The target is a winged helix-turn-helix transcriptional regulator from Gordonia.

Target sequence: MPPVERTPRSRAALLVEIADVVLRVAREVEPRGPHGPSGVVPLNGSEAAVMRWVHRHPGGTPAQGATATRLQRSNFSVAMRSLEDKAMIVREPDPGDARSVRLYPTDLALDSIARLHEFWAHTMSAALEAETSAGAQPIELDRLRTTLEVLCALDEGLPRAR

Starting nanobody, numbered sequentially along its chain: QVQLQESGGGLEQAGDSLRLSCAASGLTFNTIMEGWFRQAPGKEREFVAYIASRSGKIYYTNSVKGRFTISRDNAKNTVYLQMNSLKPEDTAVYYCARQVRRKGPGGPYAKTYWGQGTQVTVSS

Backbone model:
Amino acid sequence: MPPVERTPRSRAALLVEIADVVLRVAREVEPRGPHGPSGVVPLNGSEAAVMRWVHRHPGGTPAQGATATRLQRSNFSVAMRSLEDKAMIVREPDPGDARSVRLYPTDLALDSIARLHEFWAHTMSAALEAETSAGAQPIELDRLRTTLEVLCALDEGLPRAR
Amino acid sequence: QVQLQESGGGLEQAGDSLRLSCAASGLTFNTIMEGWFRQAPGKEREFVAYIASRSGKIYYTNSVKGRFTISRDNAKNTVYLQMNSLKPEDTAVYYCARQVRRKGPGGPYAKTYWGQGTQVTVSS
């Protein structure tokens, strides 16, 4: 009898599926709630975005951060103040320009981020191991690298397309 | 400089209580955070509880909420950790820590001072 054939997925269909999956994965690895990882200071979405940016760009200014995080100016300022109140960042006047402020992570923030990264590494590895135990092919390092490259291209390209 | 001395660790049974103390000496102005971290065997150090000096707010890691209470006696410059309903998973070396704001052109802008650590062991 005739086989059931599936049409190869188009580029557009694959991109739609990627977006859908990214949203589902993001929900599962979110560190909030009563089941969140130990040793991670709880942050809301805006605080997490600002904290990630400050961690990657120590010495950055609030203006640079608001642009990079794609937060409205007022939301960035609220998150920045909340992070200061939580002892996760400090701000320093620029030594050469007292009107400029630079943002830095604290050691508490670095420790919290390290625990979060351990949580992600463990959670993501366990998920892939469970799939292999259920019969899926193991995911080798080169496939992880290629996946990351695609996601980074999307991340960099999205603000440019707007 | 800030010197920190922990005391109060020991061997306990699950369900017991224990109180840790951390006395600070030296210059303590510009403190931004003071609190407790722990390191279990084979694991990385993690925060347990801290007081954020700017806001006065207290933060606990998820695994200790409702069981541990951090407090401060300003007159004695001492921070306490009351640990109730102890579990074997609480077994670790507990370090008190204080972060002090510092200015430097290329280094961290918050210097962390650590105590030497006190062992807490909880058996089943």

All structures and binding effects described here are computed predictions, not experimental measurements.

The first variant, Y109→V + T112→W in the binder's CDR3, is predicted to be strongly deleterious. Y109 lay against target E92 and Y104, hydrogen-bonding to the latter, while T112 bonded to target D107. The variant has no reliable pose, so neither mutation can be singled out.

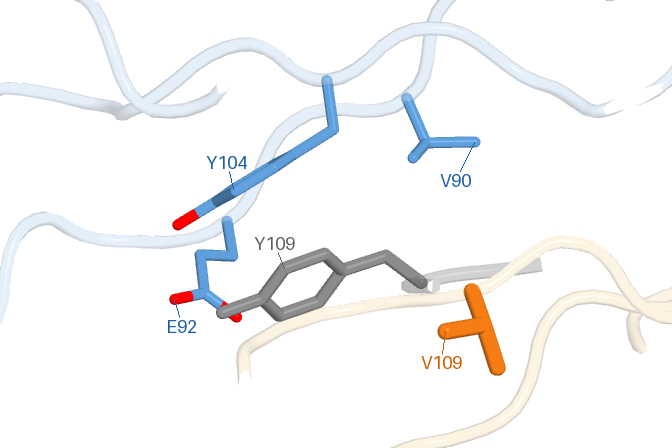
Y109→V near target V90, E92 and Y104, with the old side chain gray, the new one orange and target residues blue. Dashes in these pictures mark polar contacts in a single prediction; the discussion ignores those that don't recur across predictions.

A110→G + T112→L ranks better and becomes the parent sequence. A110 rested on target T106, whereas glycine makes a backbone-to-backbone hydrogen bond with target D107. L112 packs against D107 and bonds to it through the main chain, and binder Q99 gains bonds to the target backbone. Removing the methyl group may let CDR3 settle closer.

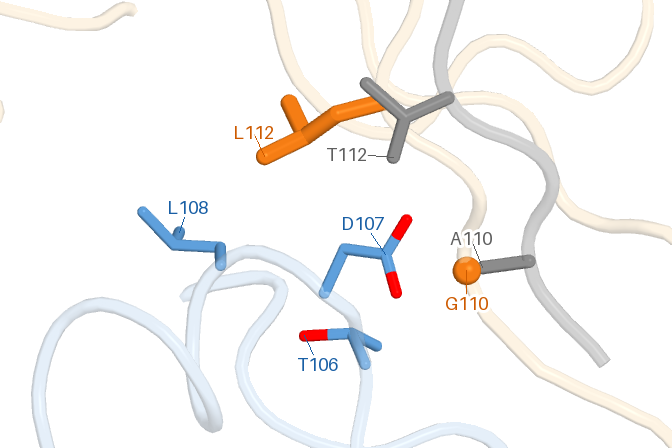
A110→G + T112→L beside target T106, D107 and L108.

Y59→W + G110→D is predicted to destabilize the complex greatly. In CDR2, tryptophan covers target K86 as tyrosine did. D110 still bonds to the backbone of target D107 but brings a carboxylate near that acidic residue, so repulsion is a plausible cause.

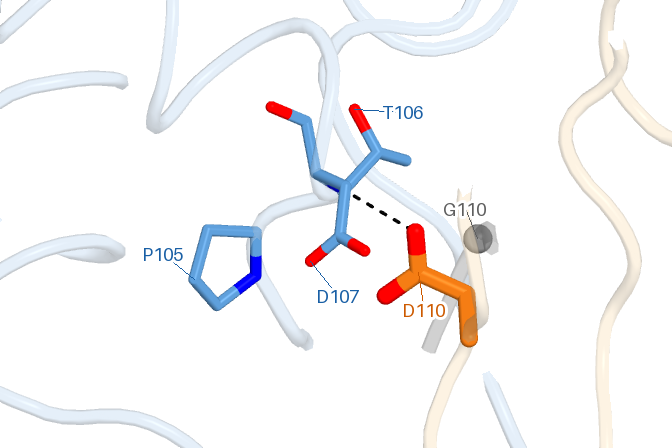
G110→D with target P105, T106 and D107.

I32→L + L112→T ranks far worse. Residue 32, in CDR1, shifts from target A87 to V90, E92 and Y104, while T112 still touches and bonds to target D107. These contacts do not readily explain so large a drop.

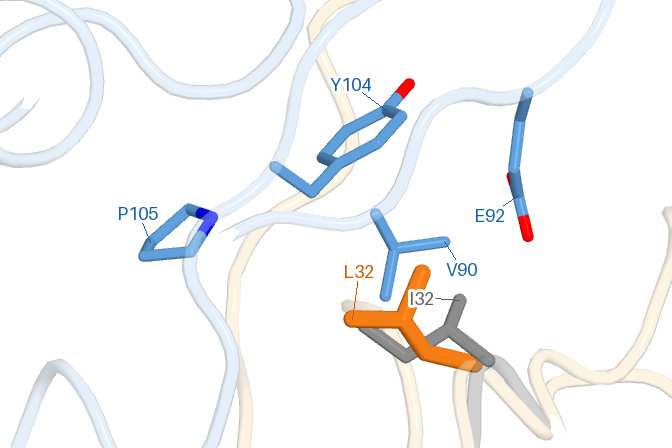
I32→L near target V90, E92, Y104 and P105, with the old binder overlaid on the new pose.

In CDR2, R54→Y + S55→Y is predicted to be highly deleterious. R54 formed a salt bridge with target E84, and S55 bonded to the backbone of target D85. No dependable pose emerges; two bulky, uncharged rings probably suit this acidic patch poorly.

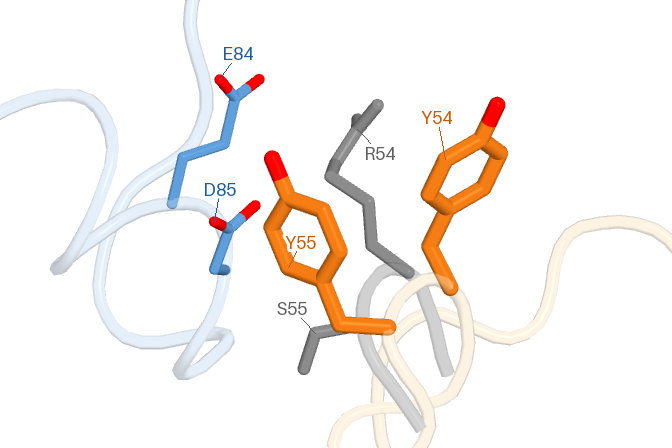
R54→Y + S55→Y overlaid on the parent pose, beside target E84 and D85.

R101→N + L112→D also ranks much worse. In CDR3, N101 replaces a salt bridge to target E92 with a hydrogen bond and loses the bond to the backbone of target R91. D112 puts negative charge beside target D107, and binder Q99 loses its bonds to the target backbone, suggesting that repulsion unseats the loop.

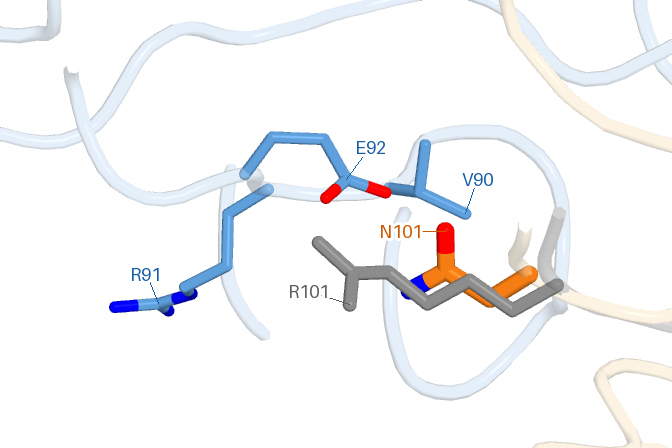
R101→N with target V90, R91 and E92.

The CDR3 pair Q99→T + P108→L is predicted to be deleterious. Leucine extends proline's packing on target E92 and Y104 to V90 and R91. Threonine still touches target T106 but appears too short to make glutamine's bonds to the backbone of target A87, D107 and L108.

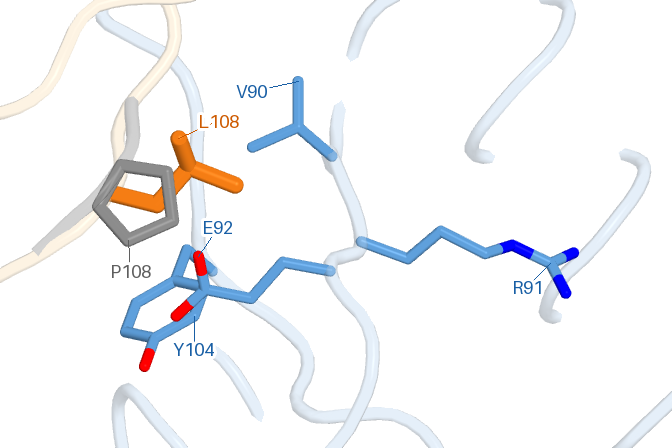
P108→L against target V90, R91, E92 and Y104.

G106→A + P108→E, also in CDR3, is predicted to be neutral and is not retained. Binder residue 106 loses a glancing contact with target Y104, and E108 leaves target E92 and Y104 for the vicinity of D107. Binder Y109 packs onto the vacated surface, perhaps compensating.

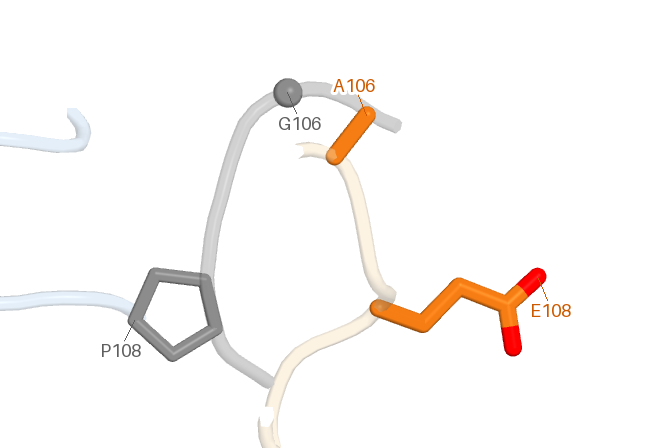
G106→A + P108→E, with the old binder overlaid on the new pose and no target residue close enough to draw.

I32→L + I58→A is predicted to stabilize the complex, and both mutations join the parent sequence. I32 packed against target A87, whereas L32 only grazes A87, V90 and T106; residue 58, in CDR2, has no lasting contact either way. Binder M33 gains packing on target A87 and binder Q99 a bond to target T106, although binder S55 releases target D85. The benefit may therefore be indirect. Since I32→L also appeared in a much poorer variant, its partner mutation seems to matter.

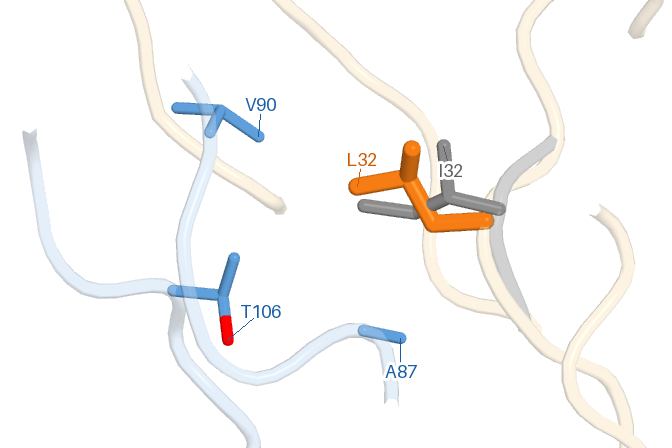
I32→L near target A87, V90 and T106.

Against this parent, L32→G + Y50→N ranks far worse. Glycine gives up leucine's light contacts. In CDR2, N50 keeps the hydrogen bond to the backbone of target K86 but loses the ring's packing on target V41, K86 and L108, which suggests that the bond alone is insufficient.

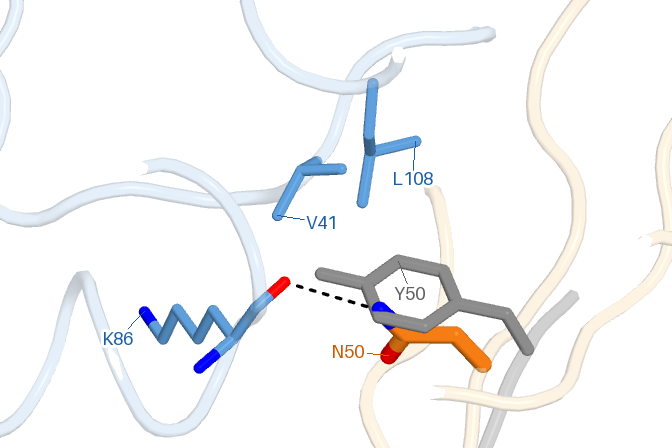
Y50→N with target V41, K86 and L108.

A large destabilization is predicted for Y50→D + Y109→F. Y109 only brushed target V90 and P105, whereas Y50 covered a largely nonpolar patch. Placing a charge there is the likelier problem, though the variant cannot be positioned with confidence.

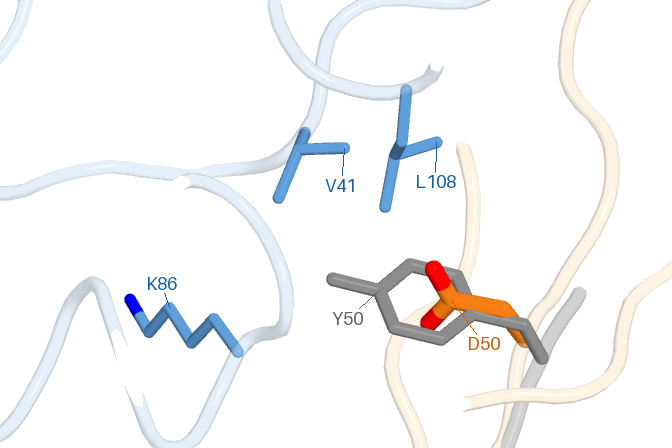
Y50→D overlaid on the parent pose, near target V41, K86 and L108.

R101→L + Y109→R ranks about level with the parent sequence, which is kept. L101 trades a bond to the backbone of target R91 for packing on V90, and R109 forms a salt bridge with target D107. Gains and losses may cancel.

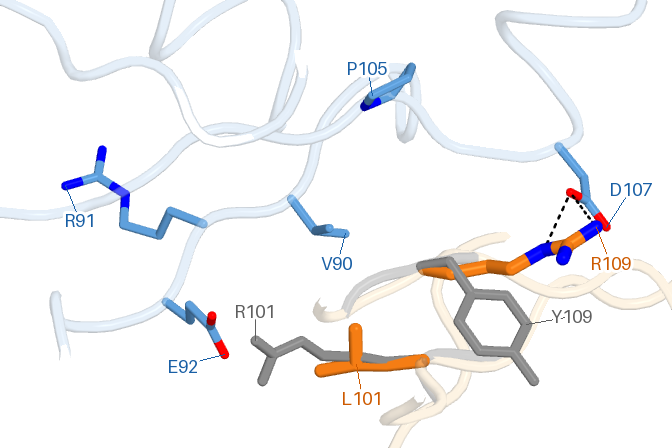
R101→L + Y109→R with target V90, R91, E92, P105 and D107.

N30→D + G56→D is predicted to be neutral and is set aside. These CDR1 and CDR2 positions make no persistent target contact before or after, which probably explains why they tolerate charge.

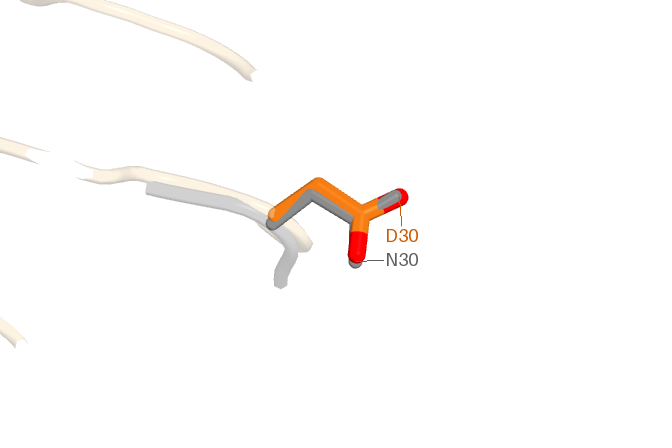
N30→D, with no target residue close enough to draw.

With M33→I + R101→L, the ranking hardly moves and the parent sequence stands. In CDR1, I33 keeps methionine's contact with target L108 but not A87, while L101 again lies on target V90. Arginine thus seems dispensable at 101.

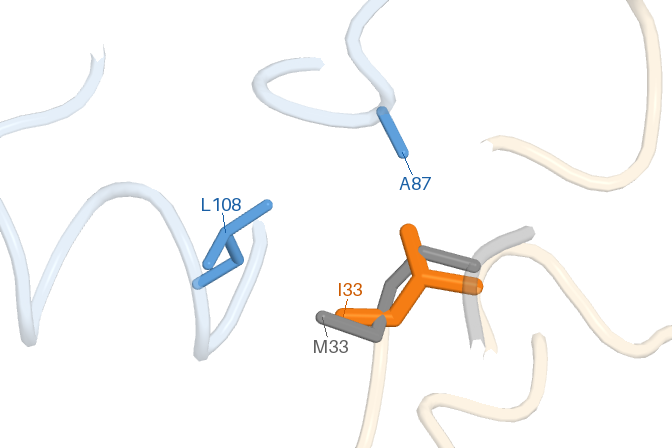
M33→I beside target A87 and L108.

G106→M + Y109→F is likewise predicted to be neutral and is not carried forward. Like their predecessors, M106 skims target Y104 and F109 skims target V90 and P105, consistent with peripheral positions.

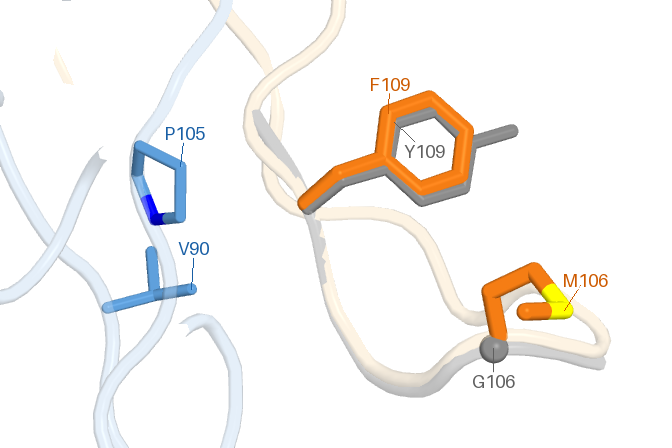
G106→M + Y109→F near target V90 and P105.

L32→Q + G110→H ranks worse. Q32 stays in faint contact with target A87 and V90. Histidine packs against target V90 and T106 but forfeits glycine's backbone bond to target D107, possibly because its bulk holds the loop away.

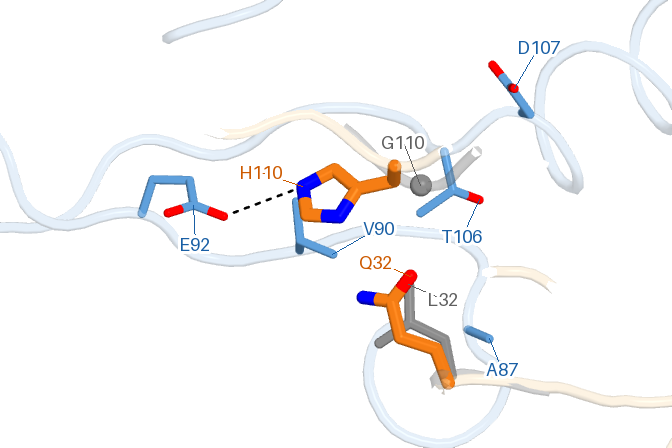
L32→Q + G110→H with target A87, V90, E92, T106 and D107.

G110→A + L112→T, which restores two starting residues, is predicted to be deleterious. A110 returns to target T106 and loses the backbone bond to target D107, as does binder Q99. T112 bonds to D107 but lacks leucine's packing. This supports the G110 and L112 pair without separating their contributions.

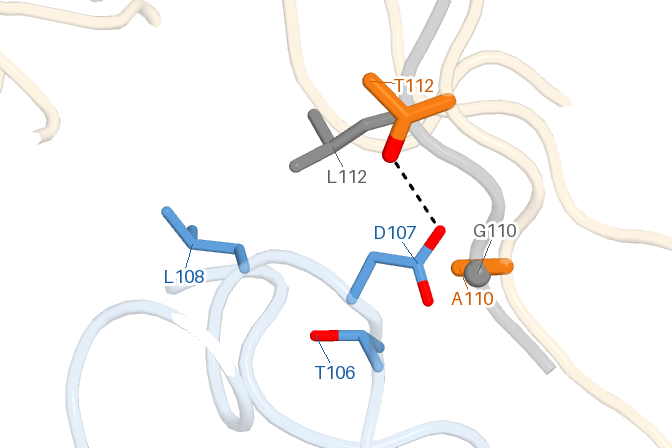
G110→A + L112→T beside target T106, D107 and L108.

The best design overall carries I32→L + I58→A + A110→G + T112→L. It ranks far better than the starting nanobody, and its interface is predicted with confidence.

Final sequence: QVQLQESGGGLEQAGDSLRLSCAASGLTFNTLMEGWFRQAPGKEREFVAYIASRSGKAYYTNSVKGRFTISRDNAKNTVYLQMNSLKPEDTAVYYCARQVRRKGPGGPYGKLYWGQGTQVTVSS

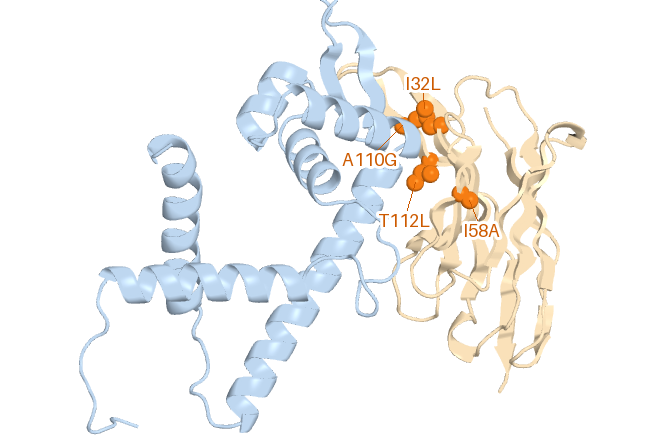
The final complex, with the target pale blue, the binder pale orange and side chains that differ from the start as orange spheres.

The predictions favor a CDR3 that fits closely around target D107: glycine at 110 for a backbone hydrogen bond, leucine at 112 for packing, and glutamine at 99 to reach the backbone of target A87, D107 and L108. In CDR2, they favor an aromatic Y50 against target V41, K86 and L108, and a positive R54 beside target E84 and D85. The binder's framework also contributes, though it was never varied: F47 lies on target G39 to V41, F37 on target D111, and E44 to E46 around target R115.

Binder positions 30, 56, 101, 106 and 109 appear more tolerant. The changes to avoid, all inferred from paired mutations, are acidic or bulky residues at 110, aspartate or threonine at 112, small polar residues at 50, a shorter side chain at 99, and tyrosines at both 54 and 55.